Mutations at the interface of a minibinder with bacterial CyaY

The starting design was a helical minibinder of 72 residues, modelled with its first helix lying across the strands of the bacterial iron-sulfur cluster assembly protein CyaY. All structures and effects on binding described here were computed, not measured.

Target sequence: MNESEFDKRATDTLLRIEQAIEESGADIDFEGAGGILTLEFANGSKIIINKQGAAKQIWVAARSGGFHYGYVNGEWVNDQGGGELFAELSRLVREQSGEDVTLGS

Starting binder sequence: GLSLEEIREILYQSMGYQMLALGDEEGYKEVKKIIEEEEDPKEIIEKLKKFYKNSSMEKQFKKLYERIEKEL

Here is the predicted structure of the unmutated complex.
């Protein structure tokens, strides 16, 4: 995947994450700018999601750790165990917020 | 290889953002200071290794350091 293709796919994915948060109805504040999407929870903790162009990955920084997702066969897949981005992000949001939320359902 | 600016960006987006995700503002300031004050990428990495020594994130960051060092 070249840089231009990565940028389009990663940008579209960050927008879909925003949409999934809105559709979930969860009490999650978010702000997107410059390829960075920041989620803020009522307890003051954050999840930070960014495009990492040098690696051609989406990076997620959460309270439990950092997670890096490469694009494989139409999905963003964790390079440390193969989990899919939306499923893993849903888990991280539930862990940090305490809300029973599924993103992208 | 990676340029100094690319290395700084990678470290901000991994280690800096990790401090923000934890809500550790003082840790974020220290990580930012290390990344910004050093101009030798090897010194930046060595100082960050000391900063994260014995943290729960040490193993995860070890893999990141190894990936960056291969690009140097």
């Amino acid at each position: 995947m070249n840089e231009s293709e990565f940028d389009k796919r990663a940008t579209d994915t960050l927008l879909r994450i925003e949409q999934a948060i809105e559709e979930s109805g969860a009490d999650i504040d978010f702000e997107g700018a410059g390829g960075i999407l920041t989620l803020e929870f009522a307890n003051g903790s954050k999840i930070i999601i960014n495009k990492q162009g040098a690696a051609k990955q989406i990076w997620v920084a959460a309270r439990s750790g950092g997670f890096h997702y490469g694009y494989v066969n139409g999905e963003w897949v964790n390079d440390q165990g193969g989990g899919e981005l939306f499923a893993e992000l849903s888990r991280l949001v539930r862990e940090q917020s305490g809300e029973d939320v599924t993103l992208g359902s | 290889g990676l340029s100094l600016e690319e290395i700084r960006e990678i470290l901000y987006q991994s280690m800096g953002y990790q401090m923000l995700a934890l809500g550790d503002e003082e840790g974020y300031k220290e990580v930012k200071k290390i990344i910004e004050e050093e101009e030798d990428p090897k010194e930046i990495i060595e100082k960050l290794k000391k900063f994260y020594k014995n943290s729960s994130m040490e193993k995860q960051f070890k893999k990141l350091y190894e990936r960056i060092e291969k690009e140097l």

Along binder helix 1, I10 and Q13 rested on target W59, and Q13 hydrogen-bonded to target N50 and Q52. Binder Y17 and L20 covered target I48, while binder Q18, A21 and L22 met the target stretch from A61 to G66. Binder M57, in a loop, and Q60, in helix 4, also reached that stretch. Each trial modified the best design so far, called the template.

Trial 1 changed S to K at position 14, a helix 1 site that only grazed target W59. The variant's predicted engagement with the target faded sharply. No reliable bound arrangement emerged, possibly because a long, charged lysine fitted poorly beside the tryptophan ring.

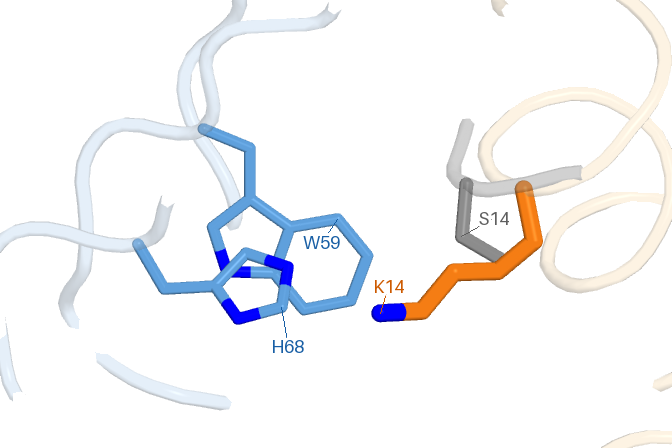
S to K at position 14, with the old side chain in gray, the new one in orange, and target W59 and H68 in blue. Throughout, dashed lines are the polar contacts of just the one model drawn; the text counts only contacts that most of the models share.

Trial 2 combined L to F at position 2, Q to Y at position 13 and S to M at position 14. Binder L2 had no steady contact, Q13 bonded to target N50 and Q52, and S14 bordered target W59. The modelled interaction was far weaker than the template's. The binder could not be placed with confidence, and two larger side chains may have crowded target W59.

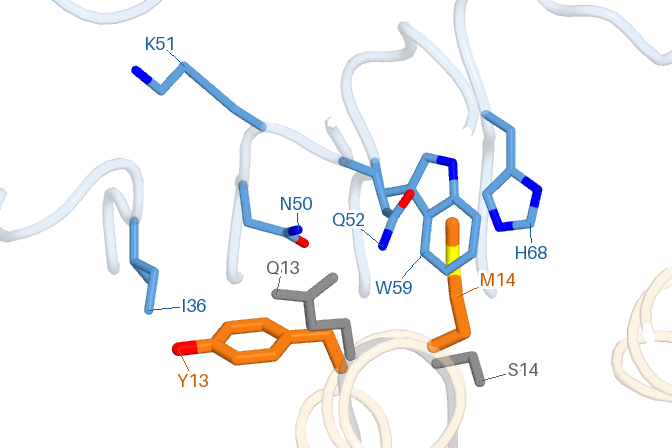
Q to Y at position 13 and S to M at position 14, overlaid on the template's pose near target N50, Q52 and W59.

Trial 3 introduced S to P at position 14, E to K at position 25 and Q to N at position 60. Binder S14 brushed target W59, E25 in helix 2 lacked a steady partner, and Q60 bonded to the backbone of target G66. The set was predicted to be strongly destabilizing for binding. The complex was poorly defined. The shorter asparagine may have missed that backbone, but no mutation was isolated.

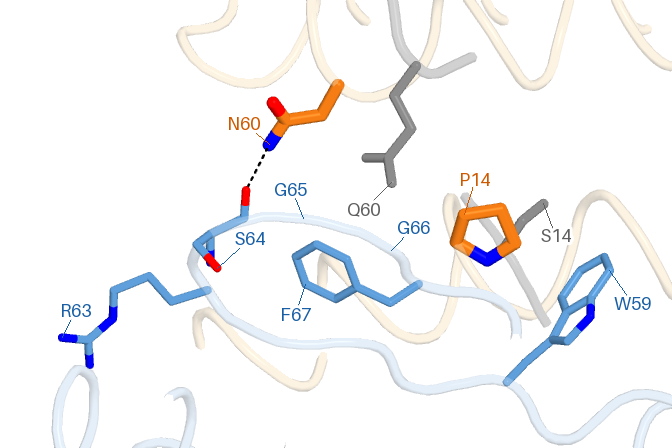
Q to N at position 60 and S to P at position 14, with target W59, G65 and G66.

Trial 4 changed S to E at position 14, L to Y at position 20 and M to A at position 57. The original residues lay by target W59, I48 and G65, respectively. The expected effect was much weaker binding. No dependable pose remained, perhaps reflecting a charge beside the tryptophan or disrupted nonpolar packing at the other sites.

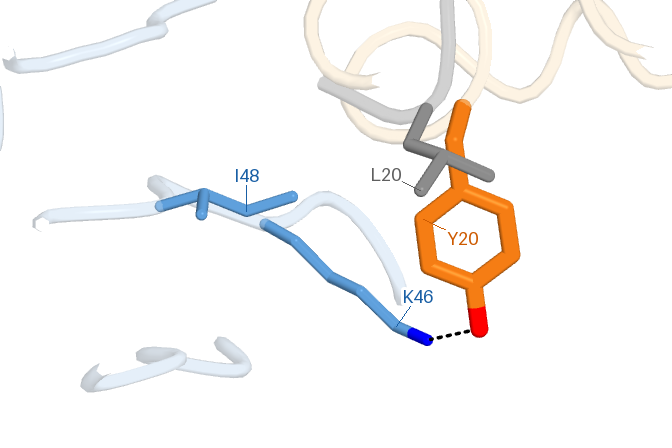
L to Y at position 20, with target K46 and I48.

Trial 5 altered helix 1 by I to S at position 10, Q to A at position 13 and L to I at position 20. The first two residues had touched target W59, and the third target I48. Predicted binding was impaired. The binder's placement became uncertain, and the smaller side chains plausibly gave up both packing and the glutamine's hydrogen bonds.

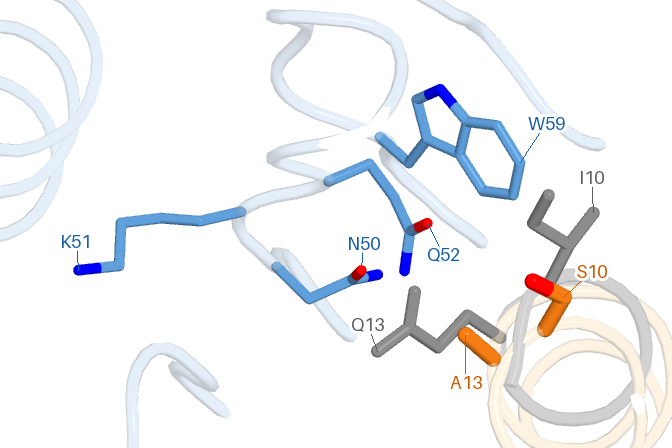
Q to A at position 13 and I to S at position 10, with target N50, Q52 and W59.

Trial 6 changed Q to Y at position 18, where the helix 1 glutamine hydrogen-bonded to the backbone of target A62 and G66. The variant was expected to surpass the starting design in binding, and it became the template. The tyrosine only skimmed target A61, A62 and R63, and binder Q60 lost its packing against target G65, so the contacts did not explain the gain.

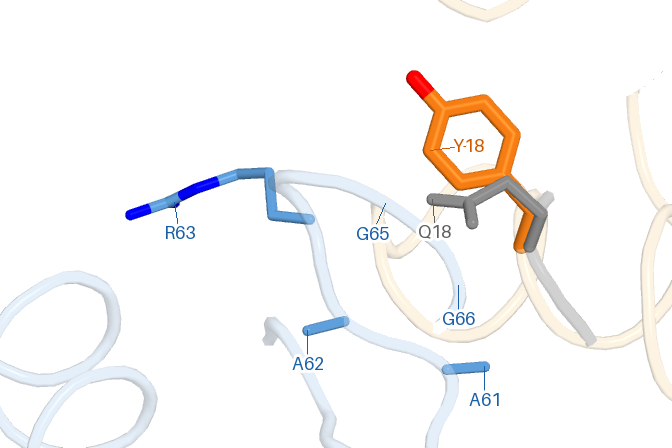
Q to Y at position 18, with target A61, A62, R63 and G66.

Trial 7 made two mutations in helix 4, Q to E at position 60 and E to L at position 71. Binder Q60 bonded to the backbone of target G66, whereas E71 had no lasting contact. Predicted engagement intensified, and both mutations were carried forward. Binder E60 kept the backbone bond and touched target G65, L71 settled on target A55 and W59, and binder R67 gained packing against target H68. The leucine probably helped by covering a nonpolar patch unsuited to glutamate, although this trial did not separate the two mutations.

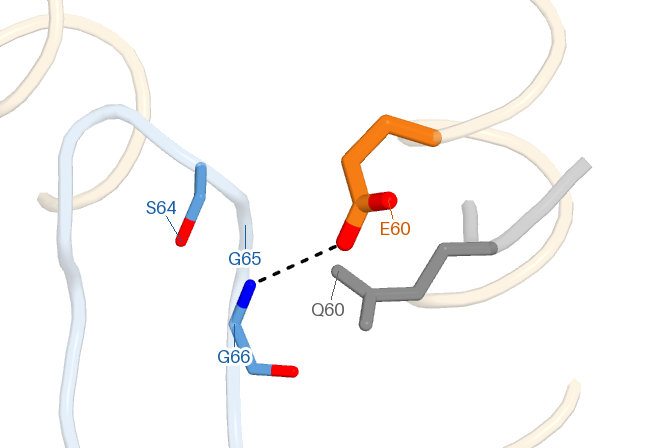
Q to E at position 60, with target S64, G65 and G66.

Trial 8 combined S to I at position 14, L to K at position 22 and L to N at position 64. Binder S14 grazed target W59, L22 leaned on target R63, and L64 lightly touched target G66 and H68. The computed interaction was much weaker than the template's. Binder I14 packed against target W59, but K22 and N64 held no steady contact, and binder I68 left the tryptophan. Replacing two leucines with polar residues may have outweighed the added packing.

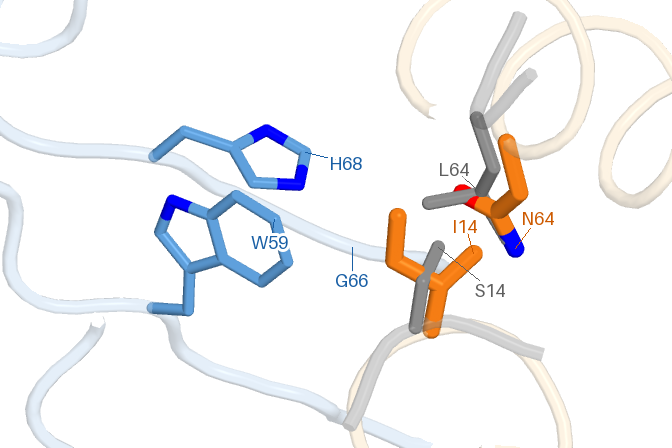
S to I at position 14 and L to N at position 64, with target W59, G66 and H68.

Trial 9 changed M to L at position 19, a helix 1 residue without steady target contact. The mutation was predicted to destabilize binding. The leucine also stayed off the target, but contacts shifted elsewhere: binder Y17 and L20 gained packing, while binder R67 parted from target Q80 and binder I68 from target W59. An indirect effect on how the helices sat was one possible cause.

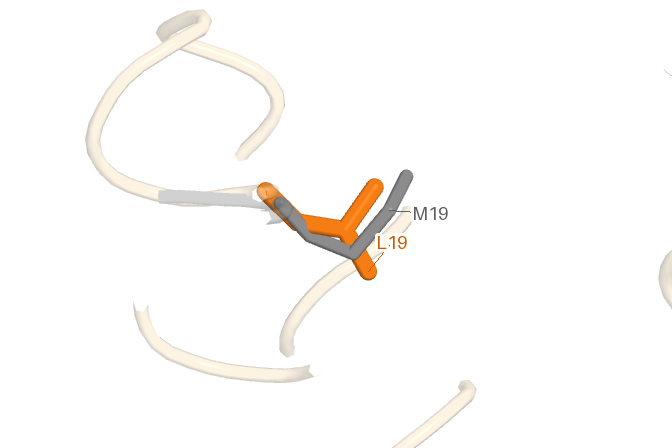
M to L at position 19, with no target residue near enough to draw.

Trial 10 introduced L to P at position 22, L to I at position 64 and R to E at position 67. Binder L22 touched target R63, L64 bordered target G66 and H68, and R67 hydrogen-bonded to both of those residues. Binding was expected to become far weaker. No convincing complex formed in the model. Proline may have distorted helix 1, or the glutamate may have been repelled by nearby target D79.

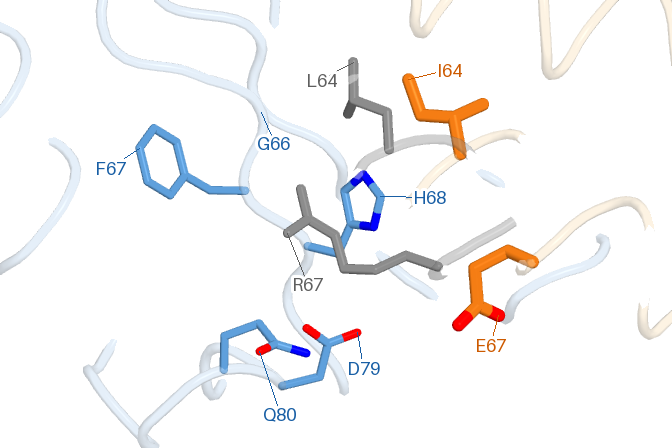
R to E at position 67 and L to I at position 64, overlaid on the template's pose near target G66, H68 and D79.

Trial 11 changed I to K at position 10, Y to I at position 18 and L to F at position 64. Binder I10 rested on target W59, Y18 on target G65, and L64 lay at the edge of target G66 and H68. A large impairment of predicted binding followed. The pose was unresolved, leaving a charge near the tryptophan, loss of the tyrosine ring and added bulk in helix 4 as candidate causes.

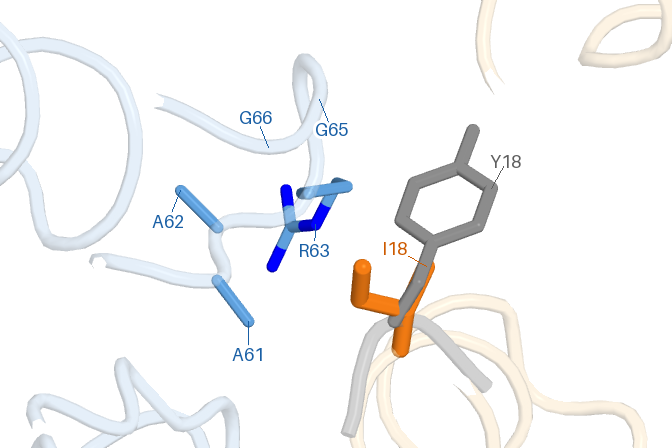
Y to I at position 18, overlaid on the template's pose near target A61, G65 and G66.

Trial 12 paired A to F at position 21 with E to D at position 60. Binder A21 sat against target A61 and A62, and E60 bonded to the backbone of target G66. The variant was expected to fall far short of the template in binding. It had no trustworthy placement, possibly because phenylalanine overfilled the alanine's space or aspartate lacked the necessary reach.

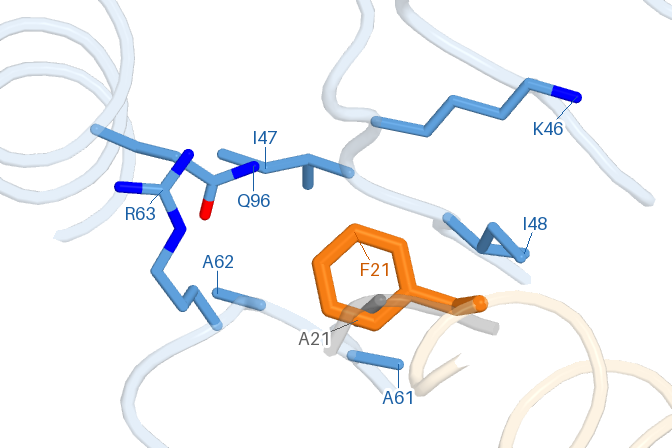
A to F at position 21, with target K46, I48, A61 and A62.

Trial 13 changed only R to Q at position 67. The arginine hydrogen-bonded to target H68 and the G66 backbone, and lay against target Q80. Modelled engagement fell steeply. The glutamine kept no steady contact, and binder Y18 and E60 both lost their packing against target G65. The arginine's length and hydrogen-bond donors therefore appeared to anchor helix 4.

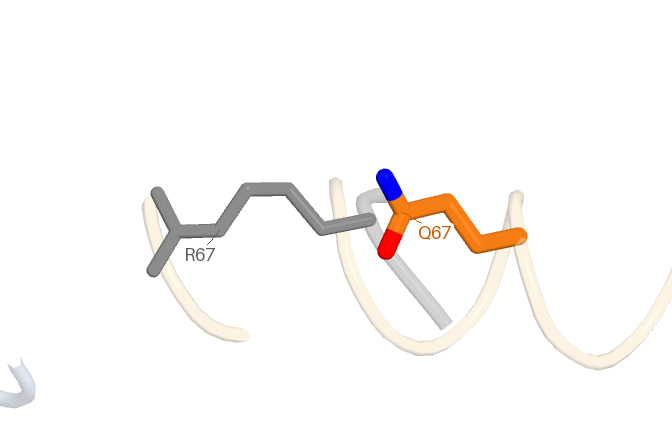
R to Q at position 67, with the old binder overlaid on the new pose and no target residue near enough to draw.

Trial 14 combined I to L at position 10, L to H at position 64 and I to F at position 68. Both isoleucines touched target W59, while L64 skirted target G66 and H68. The predicted interaction was far weaker than the template's. Binder H64 met target G66, but L10 made only glancing contact and F68 nothing steady. Hydrogen bonds to target N50 and G66 were lost, suggesting that the new rings had shifted the binder.

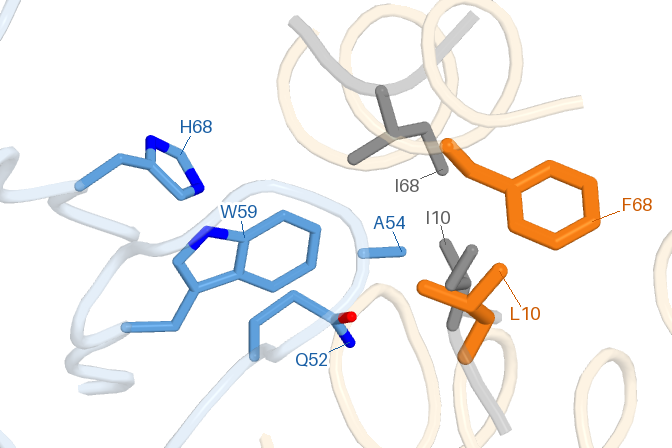
I to L at position 10 and I to F at position 68, with target Q52, W59 and H68.

Trial 15 repeated I to L at position 10, now with E to Q at position 60. Binder I10 contacted target W59, and E60 target G65 and G66. The pair was predicted to be roughly neutral for binding, and the template was retained. Binder L10 packed against target Q52 and W59, while Q60 only brushed target S64 and G65. Unless these mutations offset each other, the result pointed to position 64 or 68 for the loss in trial 14, and to L71 for the gain in trial 7.

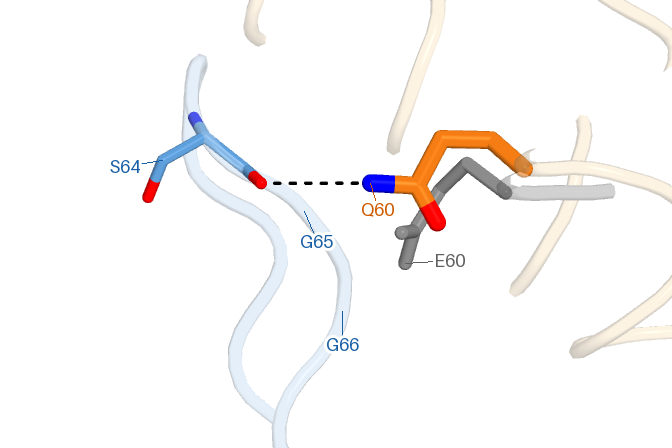
E to Q at position 60, with target S64, G65 and G66.

Trial 16 introduced S to P at position 14, P to L at position 41 and S to E at position 56. Binder S14 grazed target W59, while P41 in helix 3 and S56 in a loop had no steady contact. The variant was expected to far surpass the template in binding, and all three mutations were kept. Binder P14 pressed against target W59, E56 just reached target R63, and L41 stayed off the interface. Binder Q13 lost its hydrogen bonds, but I10 gained a backbone hydrogen bond with target Q52. Proline often strains helices, yet its compact ring may have suited the tryptophan. Credit remained uncertain, since the same proline had accompanied a large loss in trial 3, with different partners and an earlier template.

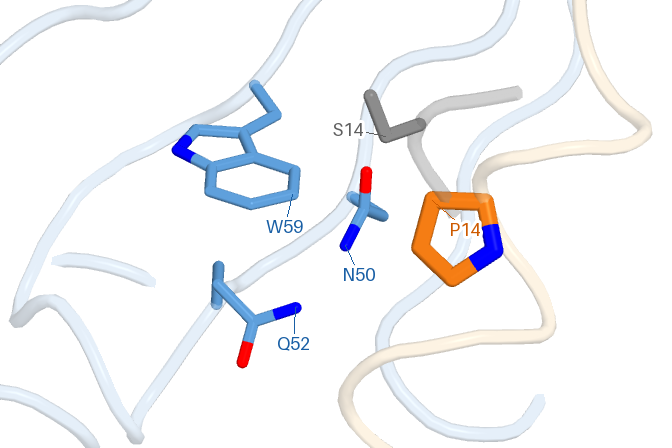
S to P at position 14, with target N50, Q52 and W59.

This last variant was the best overall, with a confidently modelled interface and far better predicted binding than the start. Its new residues were P14, Y18, L41, E56, E60 and L71.

Final binder sequence: GLSLEEIREILYQPMGYYMLALGDEEGYKEVKKIIEEEEDLKEIIEKLKKFYKNSEMEKEFKKLYERIEKLL

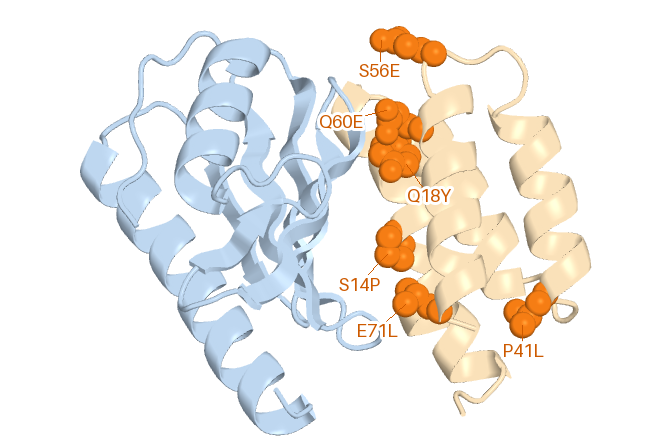
The whole final complex, with the target in pale blue, the binder in pale orange and side chains that differ from the start as orange spheres.

The predictions favored a binder that surrounded target W59 with nonpolar, nonaromatic side chains, here P14, L64, I68 and L71. The clearest single requirement was arginine at binder position 67, which in the final model bonded to target H68 and formed a salt bridge with target D79. On helix 1, Y17 and L20 covered target I48, tyrosine at position 18 lay over target A61 and G66, the small A21 fitted against target A62, and L22 met target R63. Binder E25 paired with target K46, and binder E60 reached the target G66 backbone, although glutamine also seemed acceptable at position 60.

The predictions disfavored glutamine at binder position 67 and leucine at position 19, even though the latter lay off the interface. With less certainty, because these mutations came in groups, they also disfavored shorter residues at position 60, bulky rings at positions 21 and 68, and polar replacements for I10, L22 or L64. Charge at position 14, beside the target's tryptophan, fared poorly whenever it was tried.